A binder to this site on a JAB domain-containing protein from Actinomycetota had to cover exposed aromatic and aliphatic side chains while accommodating the acidic groups beside them, which are costly to remove from water without a polar partner. All structures and binding effects described here were computed, and experiments might show something different.

Target sequence: MVVIPAEVRAQLVAHSEREAPNEACGLVLFREDRAQRYEPGRNAASSPYRFELEFDDPEIWFAEDDGYELAVFHSHVSAPARPSRTDVENIGLWEGKPYLVYSIHRDDLAAFRIEDGRIEELPVTR

Starting 70-residue minibinder: QLLTFEELLEGGVAFEIKDEKIRRIFERHQRRYLERNKKGELSEKEKAFIYVKLSALLNGNYRLSFSSLQ

Each mutant was compared with its parent, the best design up to that point. Target residues are marked as such, and all others belong to the binder.

The first mutant, with tyrosine in place of His29, glutamate in place of Arg36 and leucine in place of Phe66, was expected to be a weaker binder. In helix 2, Tyr29 lost histidine's hydrogen bond to target Asp65, and Glu36 brought a negative charge near that carboxylate. On the strand, Leu66 lost contact with target Trp94 and met target Asn90 and Ile91 instead. Any of these changes could have contributed.

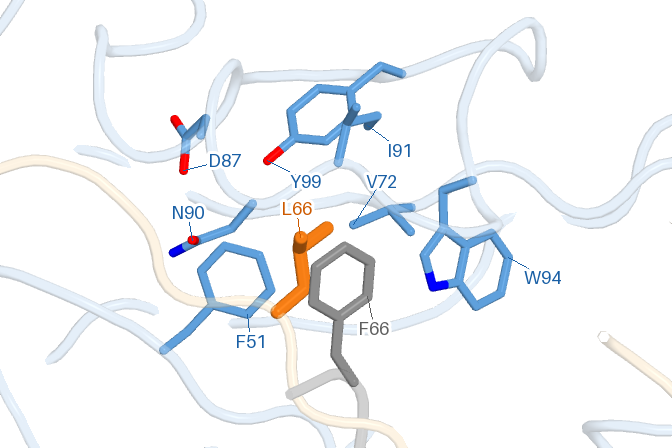
Leucine (orange) in place of Phe66 (gray), with target residues including Phe51, Val72 and Trp94 in blue. Throughout, dashed lines are the polar contacts of just the one model drawn; only those that persist from model to model count as bonds in the text.

Phenylalanine in place of Tyr62 left predicted binding about the same. Either ring at this loop position rested against target Pro58, suggesting that the hydroxyl added little. The parent was retained.

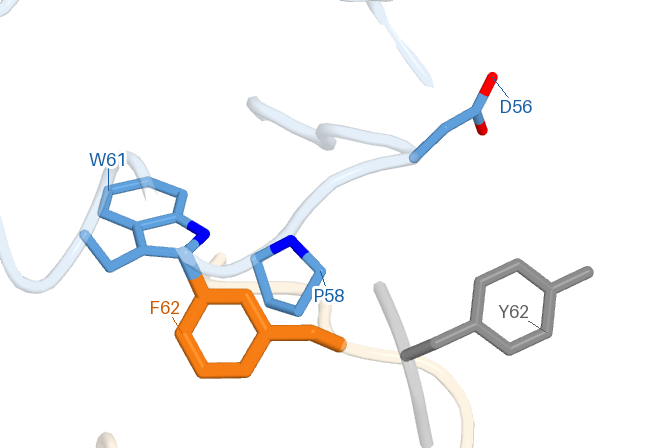
Phenylalanine in place of Tyr62, with target Asp56, Pro58 and Trp61.

Combining lysine in place of Arg28 with isoleucine in place of both Lys53 and Leu64 was expected to give a stronger binder. Lys28 preserved the salt bridge to target Glu59. In helix 3, Ile53 gave up a hydrogen bond to the target backbone but still lay against target Trp61 and Phe62, whose rings may prefer an uncharged neighbor. On the strand, Ile64 kept its packing against target Trp61 and added a backbone hydrogen bond to it, while Ser65 and Ser67 gained hydrogen bonds to target Glu52. The individual effects were not separable, and all three substitutions were carried forward.

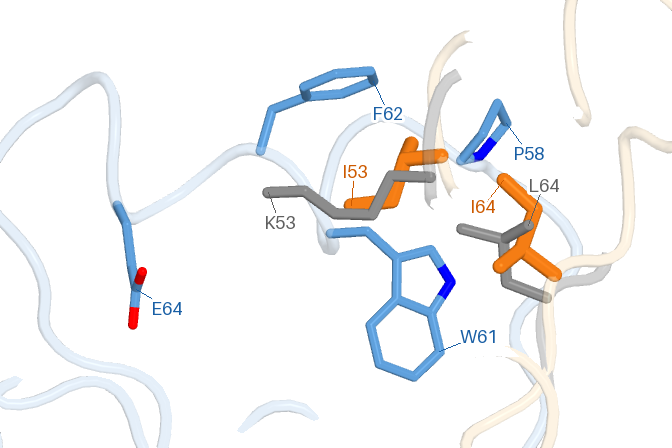
Isoleucine in place of Leu64 and Lys53, with target Pro58, Trp61 and Phe62.

With proline in place of Leu57 and leucine in place of Tyr62, a weaker binder was expected. Leu57 had covered target Pro58 and Phe62, whereas Tyr62 had only grazed the surface in this parent. Neither replacement made a lasting contact, and proline may also have distorted helix 3.

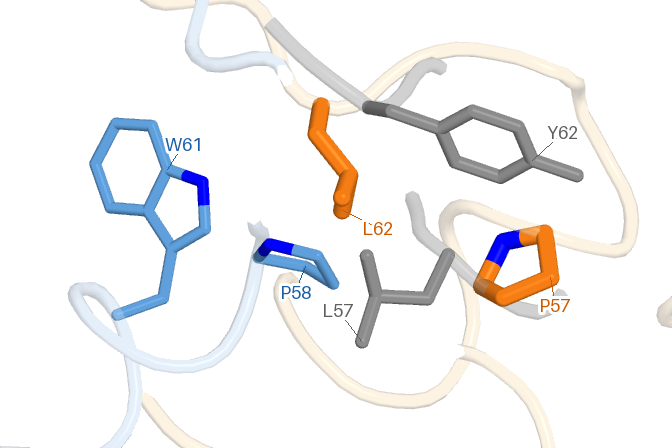
Leucine in place of Tyr62 and proline in place of Leu57, with target Pro58 and Trp61 and the parent overlaid on the new pose.

Methionine in place of His29, together with valine in place of Ser67, was expected to make a much weaker binder. Met29 still touched target Phe62 but lacked the hydrogen bonds to target Glu59 and Asp65. Val67 merely rested against target Glu52, to which serine had hydrogen-bonded. Depriving these carboxylates of polar partners was a plausible cause.

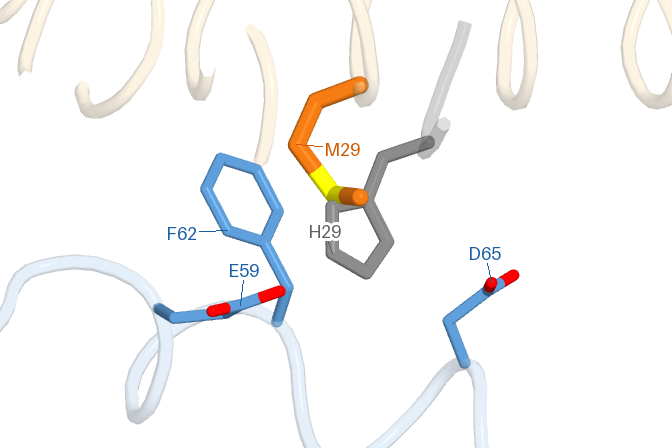
Methionine in place of His29, with target Glu59, Phe62 and Asp65.

The mutant with only methionine in place of Phe49 was expected to be a weaker binder. From helix 3, the phenyl ring had spanned target Leu70, Leu93, Trp94 and Lys97, but methionine reached only target Leu93. Hydrogen bonds from Ile64, Ser67 and Gln70 also disappeared. This patch apparently suited a broad ring better than a flexible nonpolar chain.

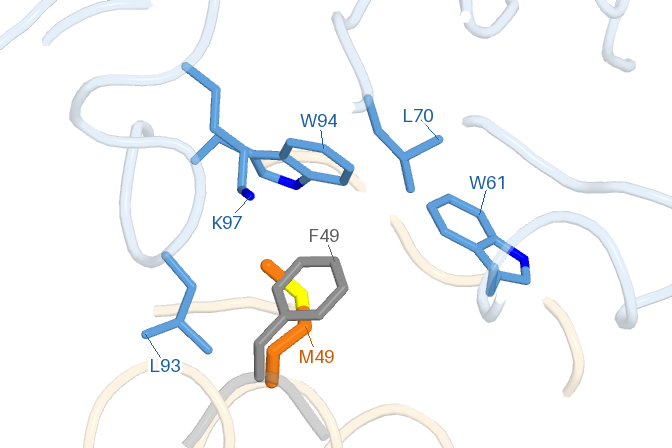
Methionine in place of Phe49, with target Leu70, Leu93, Trp94 and Lys97.

Histidine in place of Arg32 and valine in place of Phe66 yielded a mutant expected to be a weaker binder. Arginine's salt bridges to target Asp65 and Asp66 gave way to a hydrogen bond with the former, consistent with histidine being shorter and mostly neutral. Val66 kept several nonpolar contacts but lost both packing and backbone pairing with target Leu53.

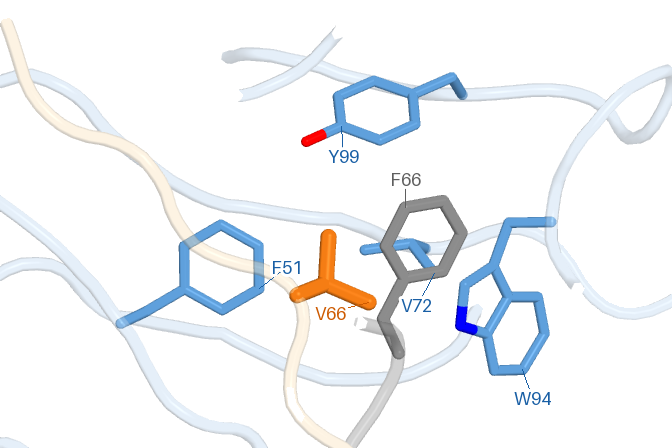
Valine in place of Phe66, with target Phe51, Val72 and Trp94 and the parent overlaid on the new pose.

With aspartate in place of Tyr33 and valine in place of both Phe49 and Phe66, the design was expected to be a much weaker binder. No reliable complex was obtained, so its contacts could not be assessed. Tyr33 had lain against target Asp65, where aspartate might be repelled, and the valines removed rings that had touched target Trp94.

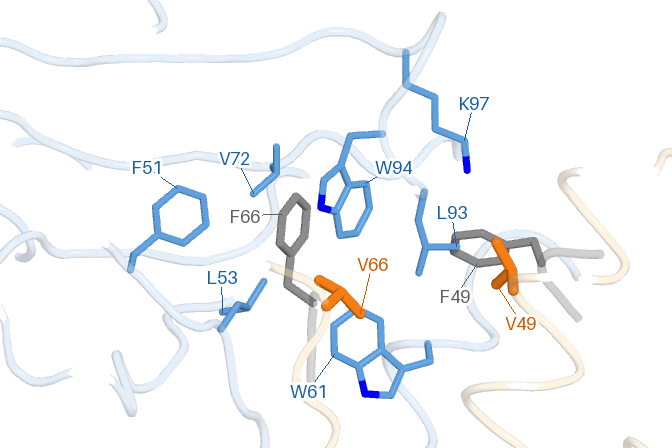
Valine in place of Phe66 and Phe49, with target Phe51, Leu53, Leu93 and Trp94.

Leucine in place of both Ile25 and Phe49 was expected to produce a far weaker binder. Leu25 in helix 2 kept contact with target Phe62 and added target Pro58 and Glu59, but Leu49 retained only target Leu93. The hydrogen bond from Ser65 to target Glu52 and the salt bridge from Arg63 to target Asp56 were also lost. The resemblance to the Met49 mutant implicated the missing ring, although Leu25 may have added to the cost.

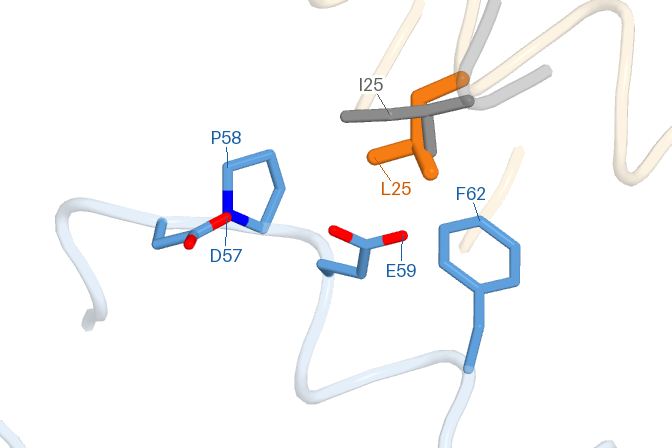
Leucine in place of Ile25, with target Pro58, Glu59 and Phe62.

A mutant carrying lysine in place of Tyr33 and phenylalanine in place of Ile64 was expected to be a weaker binder. The local contacts did not readily explain this. Lys33 gained a salt bridge to target Asp65, and Phe64 stayed against target Trp61 while its backbone hydrogen bond moved to target Leu53. Ser65 and Ser67 lost hydrogen bonds to target Glu52, so the larger ring may have displaced the strand.

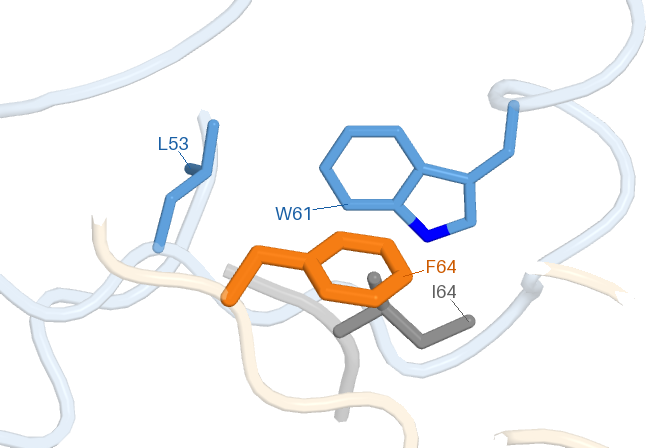
Phenylalanine in place of Ile64, with target Leu53 and Trp61 and the parent overlaid on the new pose.

For serine in place of Glu6, alanine in place of His29 and proline in place of Leu69, the expectation was a much weaker binder. Position 6 in helix 1 had no persistent target contact in either form. Ala29 could not reproduce the hydrogen bonds to target Glu59 and Asp65. Pro69 shifted from target Trp61 and Trp94 to target Asp87, Asn90 and Ile91, losing a backbone hydrogen bond to target Leu93. Proline's restricted backbone and missing amide hydrogen may have suited the strand poorly.

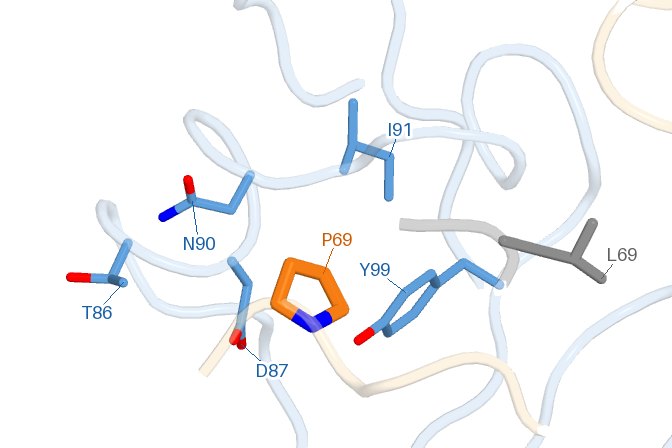
Proline in place of Leu69, with target Asp87, Asn90 and Ile91 and the parent overlaid on the new pose.

Glycine in place of Ser67 was expected to give a comparable binder. The pose shifted, and hydrogen bonds to target Glu52 were exchanged for backbone pairing with target Phe51, perhaps an even trade. The substitution was not kept.

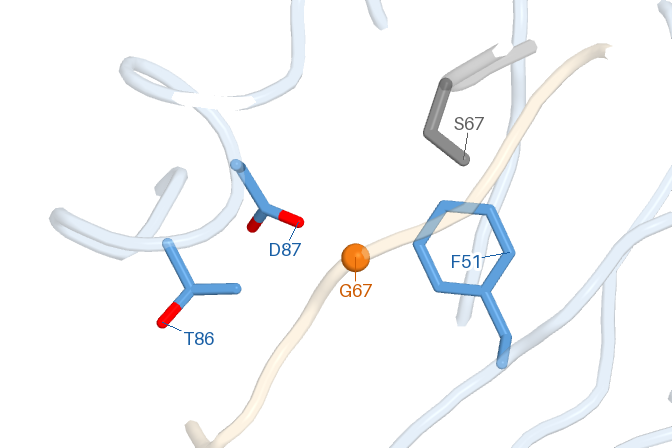
Glycine in place of Ser67, with target Phe51, Thr86 and Asp87 and the parent overlaid on the new pose.

Pairing tryptophan in place of Leu57 with leucine in place of Phe66 was expected to make a far weaker binder. Trp57 touched target Pro58 and Phe62 as leucine had, but Ile22 and Ile25 lost their contacts there, possibly through crowding. Leu66 kept its backbone pairing with target Leu53 but no longer packed against it.

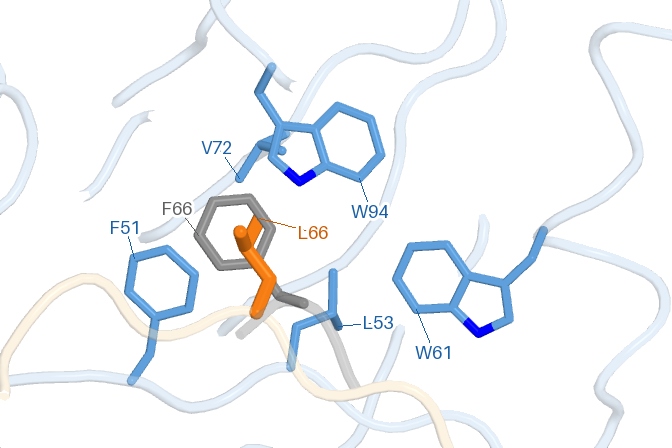
Leucine in place of Phe66, with target Phe51, Leu53, Val72 and Trp94.

With glutamate in place of Ala56 and serine in place of Tyr62, the mutant was expected to be a stronger binder. Position 56 in helix 3 made no stable target contact before or after. Ser62 settled against target Pro58, which tyrosine had only brushed, and Arg36 gained a salt bridge to target Asp65. However, His29 lost its hydrogen bond to that aspartate, and Ile22 and Ile25 lost packing, so the contacts explained the gain only partly. Both substitutions entered the parent.

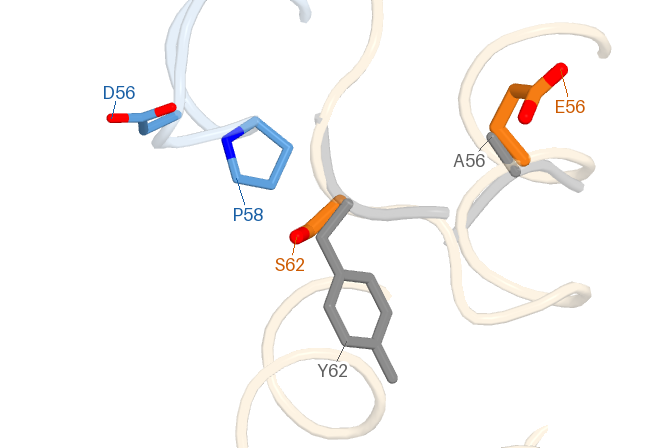
Serine in place of Tyr62 and glutamate in place of Ala56, with target Asp56 and Pro58.

Phenylalanine in place of Ser68 was expected to make a stronger binder on its own. Serine had made no lasting contact, whereas the ring lay among target Phe51, Val72, Trp94 and Tyr99, and its backbone paired with target Phe51. Phe66 moved from target Phe51 toward target Trp61, and the Ile64 backbone switched partners from target Trp61 to target Phe55. Better filling of the nonpolar pocket and longer strand pairing probably accounted for the gain, and this mutant became the parent.

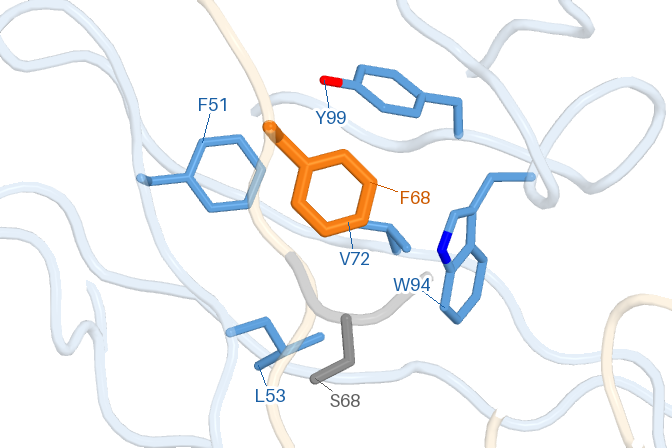
Phenylalanine in place of Ser68, with target Phe51, Val72, Trp94 and Tyr99 and the parent overlaid on the new pose.

Phenylalanine in place of Ile50, methionine in place of Leu54 and tyrosine in place of Arg63 gave a design expected to be a much weaker binder. In helix 3, Phe50 largely lost isoleucine's contact with target Phe62, although Met54 stayed against that ring. Tyr63 removed a positive charge near target Arg42 but sacrificed the salt bridge to target Asp56. Ile64 also lost its pairing with target Phe55, and these losses may have outweighed any relief from repulsion.

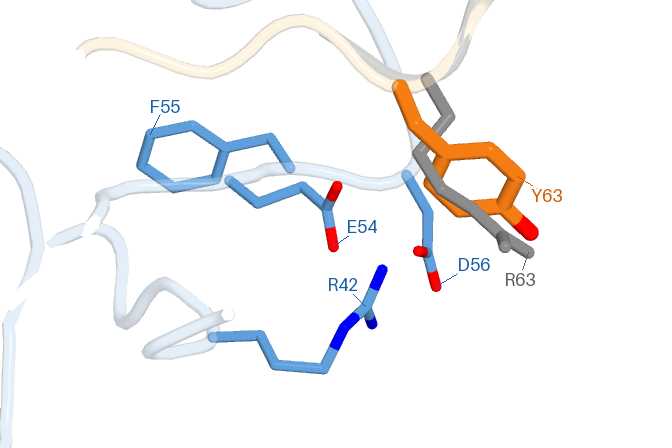
Tyrosine in place of Arg63, with target Arg42, Glu54 and Asp56.

The best design overall was therefore the Phe68 mutant, which also carried Lys28, Ile53, Glu56, Ser62 and Ile64. Its interface was modelled with confidence, and it was expected to be a much stronger binder than the starting design.

Final sequence: QLLTFEELLEGGVAFEIKDEKIRRIFEKHQRRYLERNKKGELSEKEKAFIYVILSELLNGNSRISFSFLQ

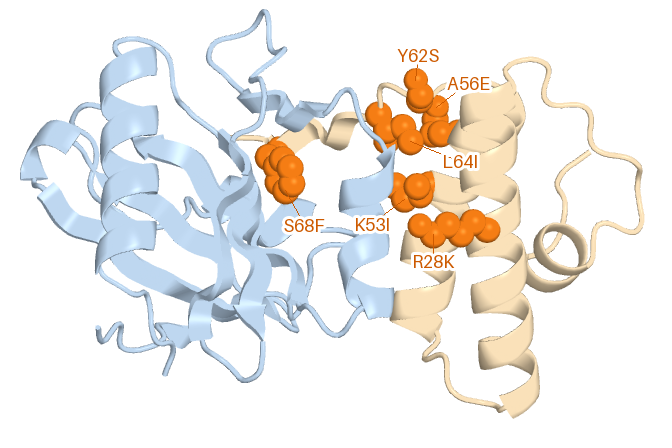
The final complex, with the target in pale blue, the binder in pale orange and side chains that differ from the start as orange spheres.

Taken together, the predictions favored a strand that paired with target Phe55, Leu53 and Phe51 through binder positions 64, 66 and 68, presenting isoleucine and then two phenyl rings to the nonpolar surface. They also favored a phenyl ring at position 49 beside target Trp94. Single substitutions supported Phe49 and Phe68, while the other preferences were inferred from combined changes. These included aliphatic side chains at 25, 50, 53, 54 and 57 around target Pro58, Trp61 and Phe62, and a small residue at 62. Opposite target Asp56, Glu59, Asp65 and Asp66, the favored design had histidine at 29 and positive charges at 28, 32, 36 and 63. The predictions disfavored mutants with nonaromatic residues at 49 or 66, acidic residues facing target Asp65, nonpolar residues or tyrosine at 29, large rings at 50, 57 or 64, or proline in the contacting helix or strand.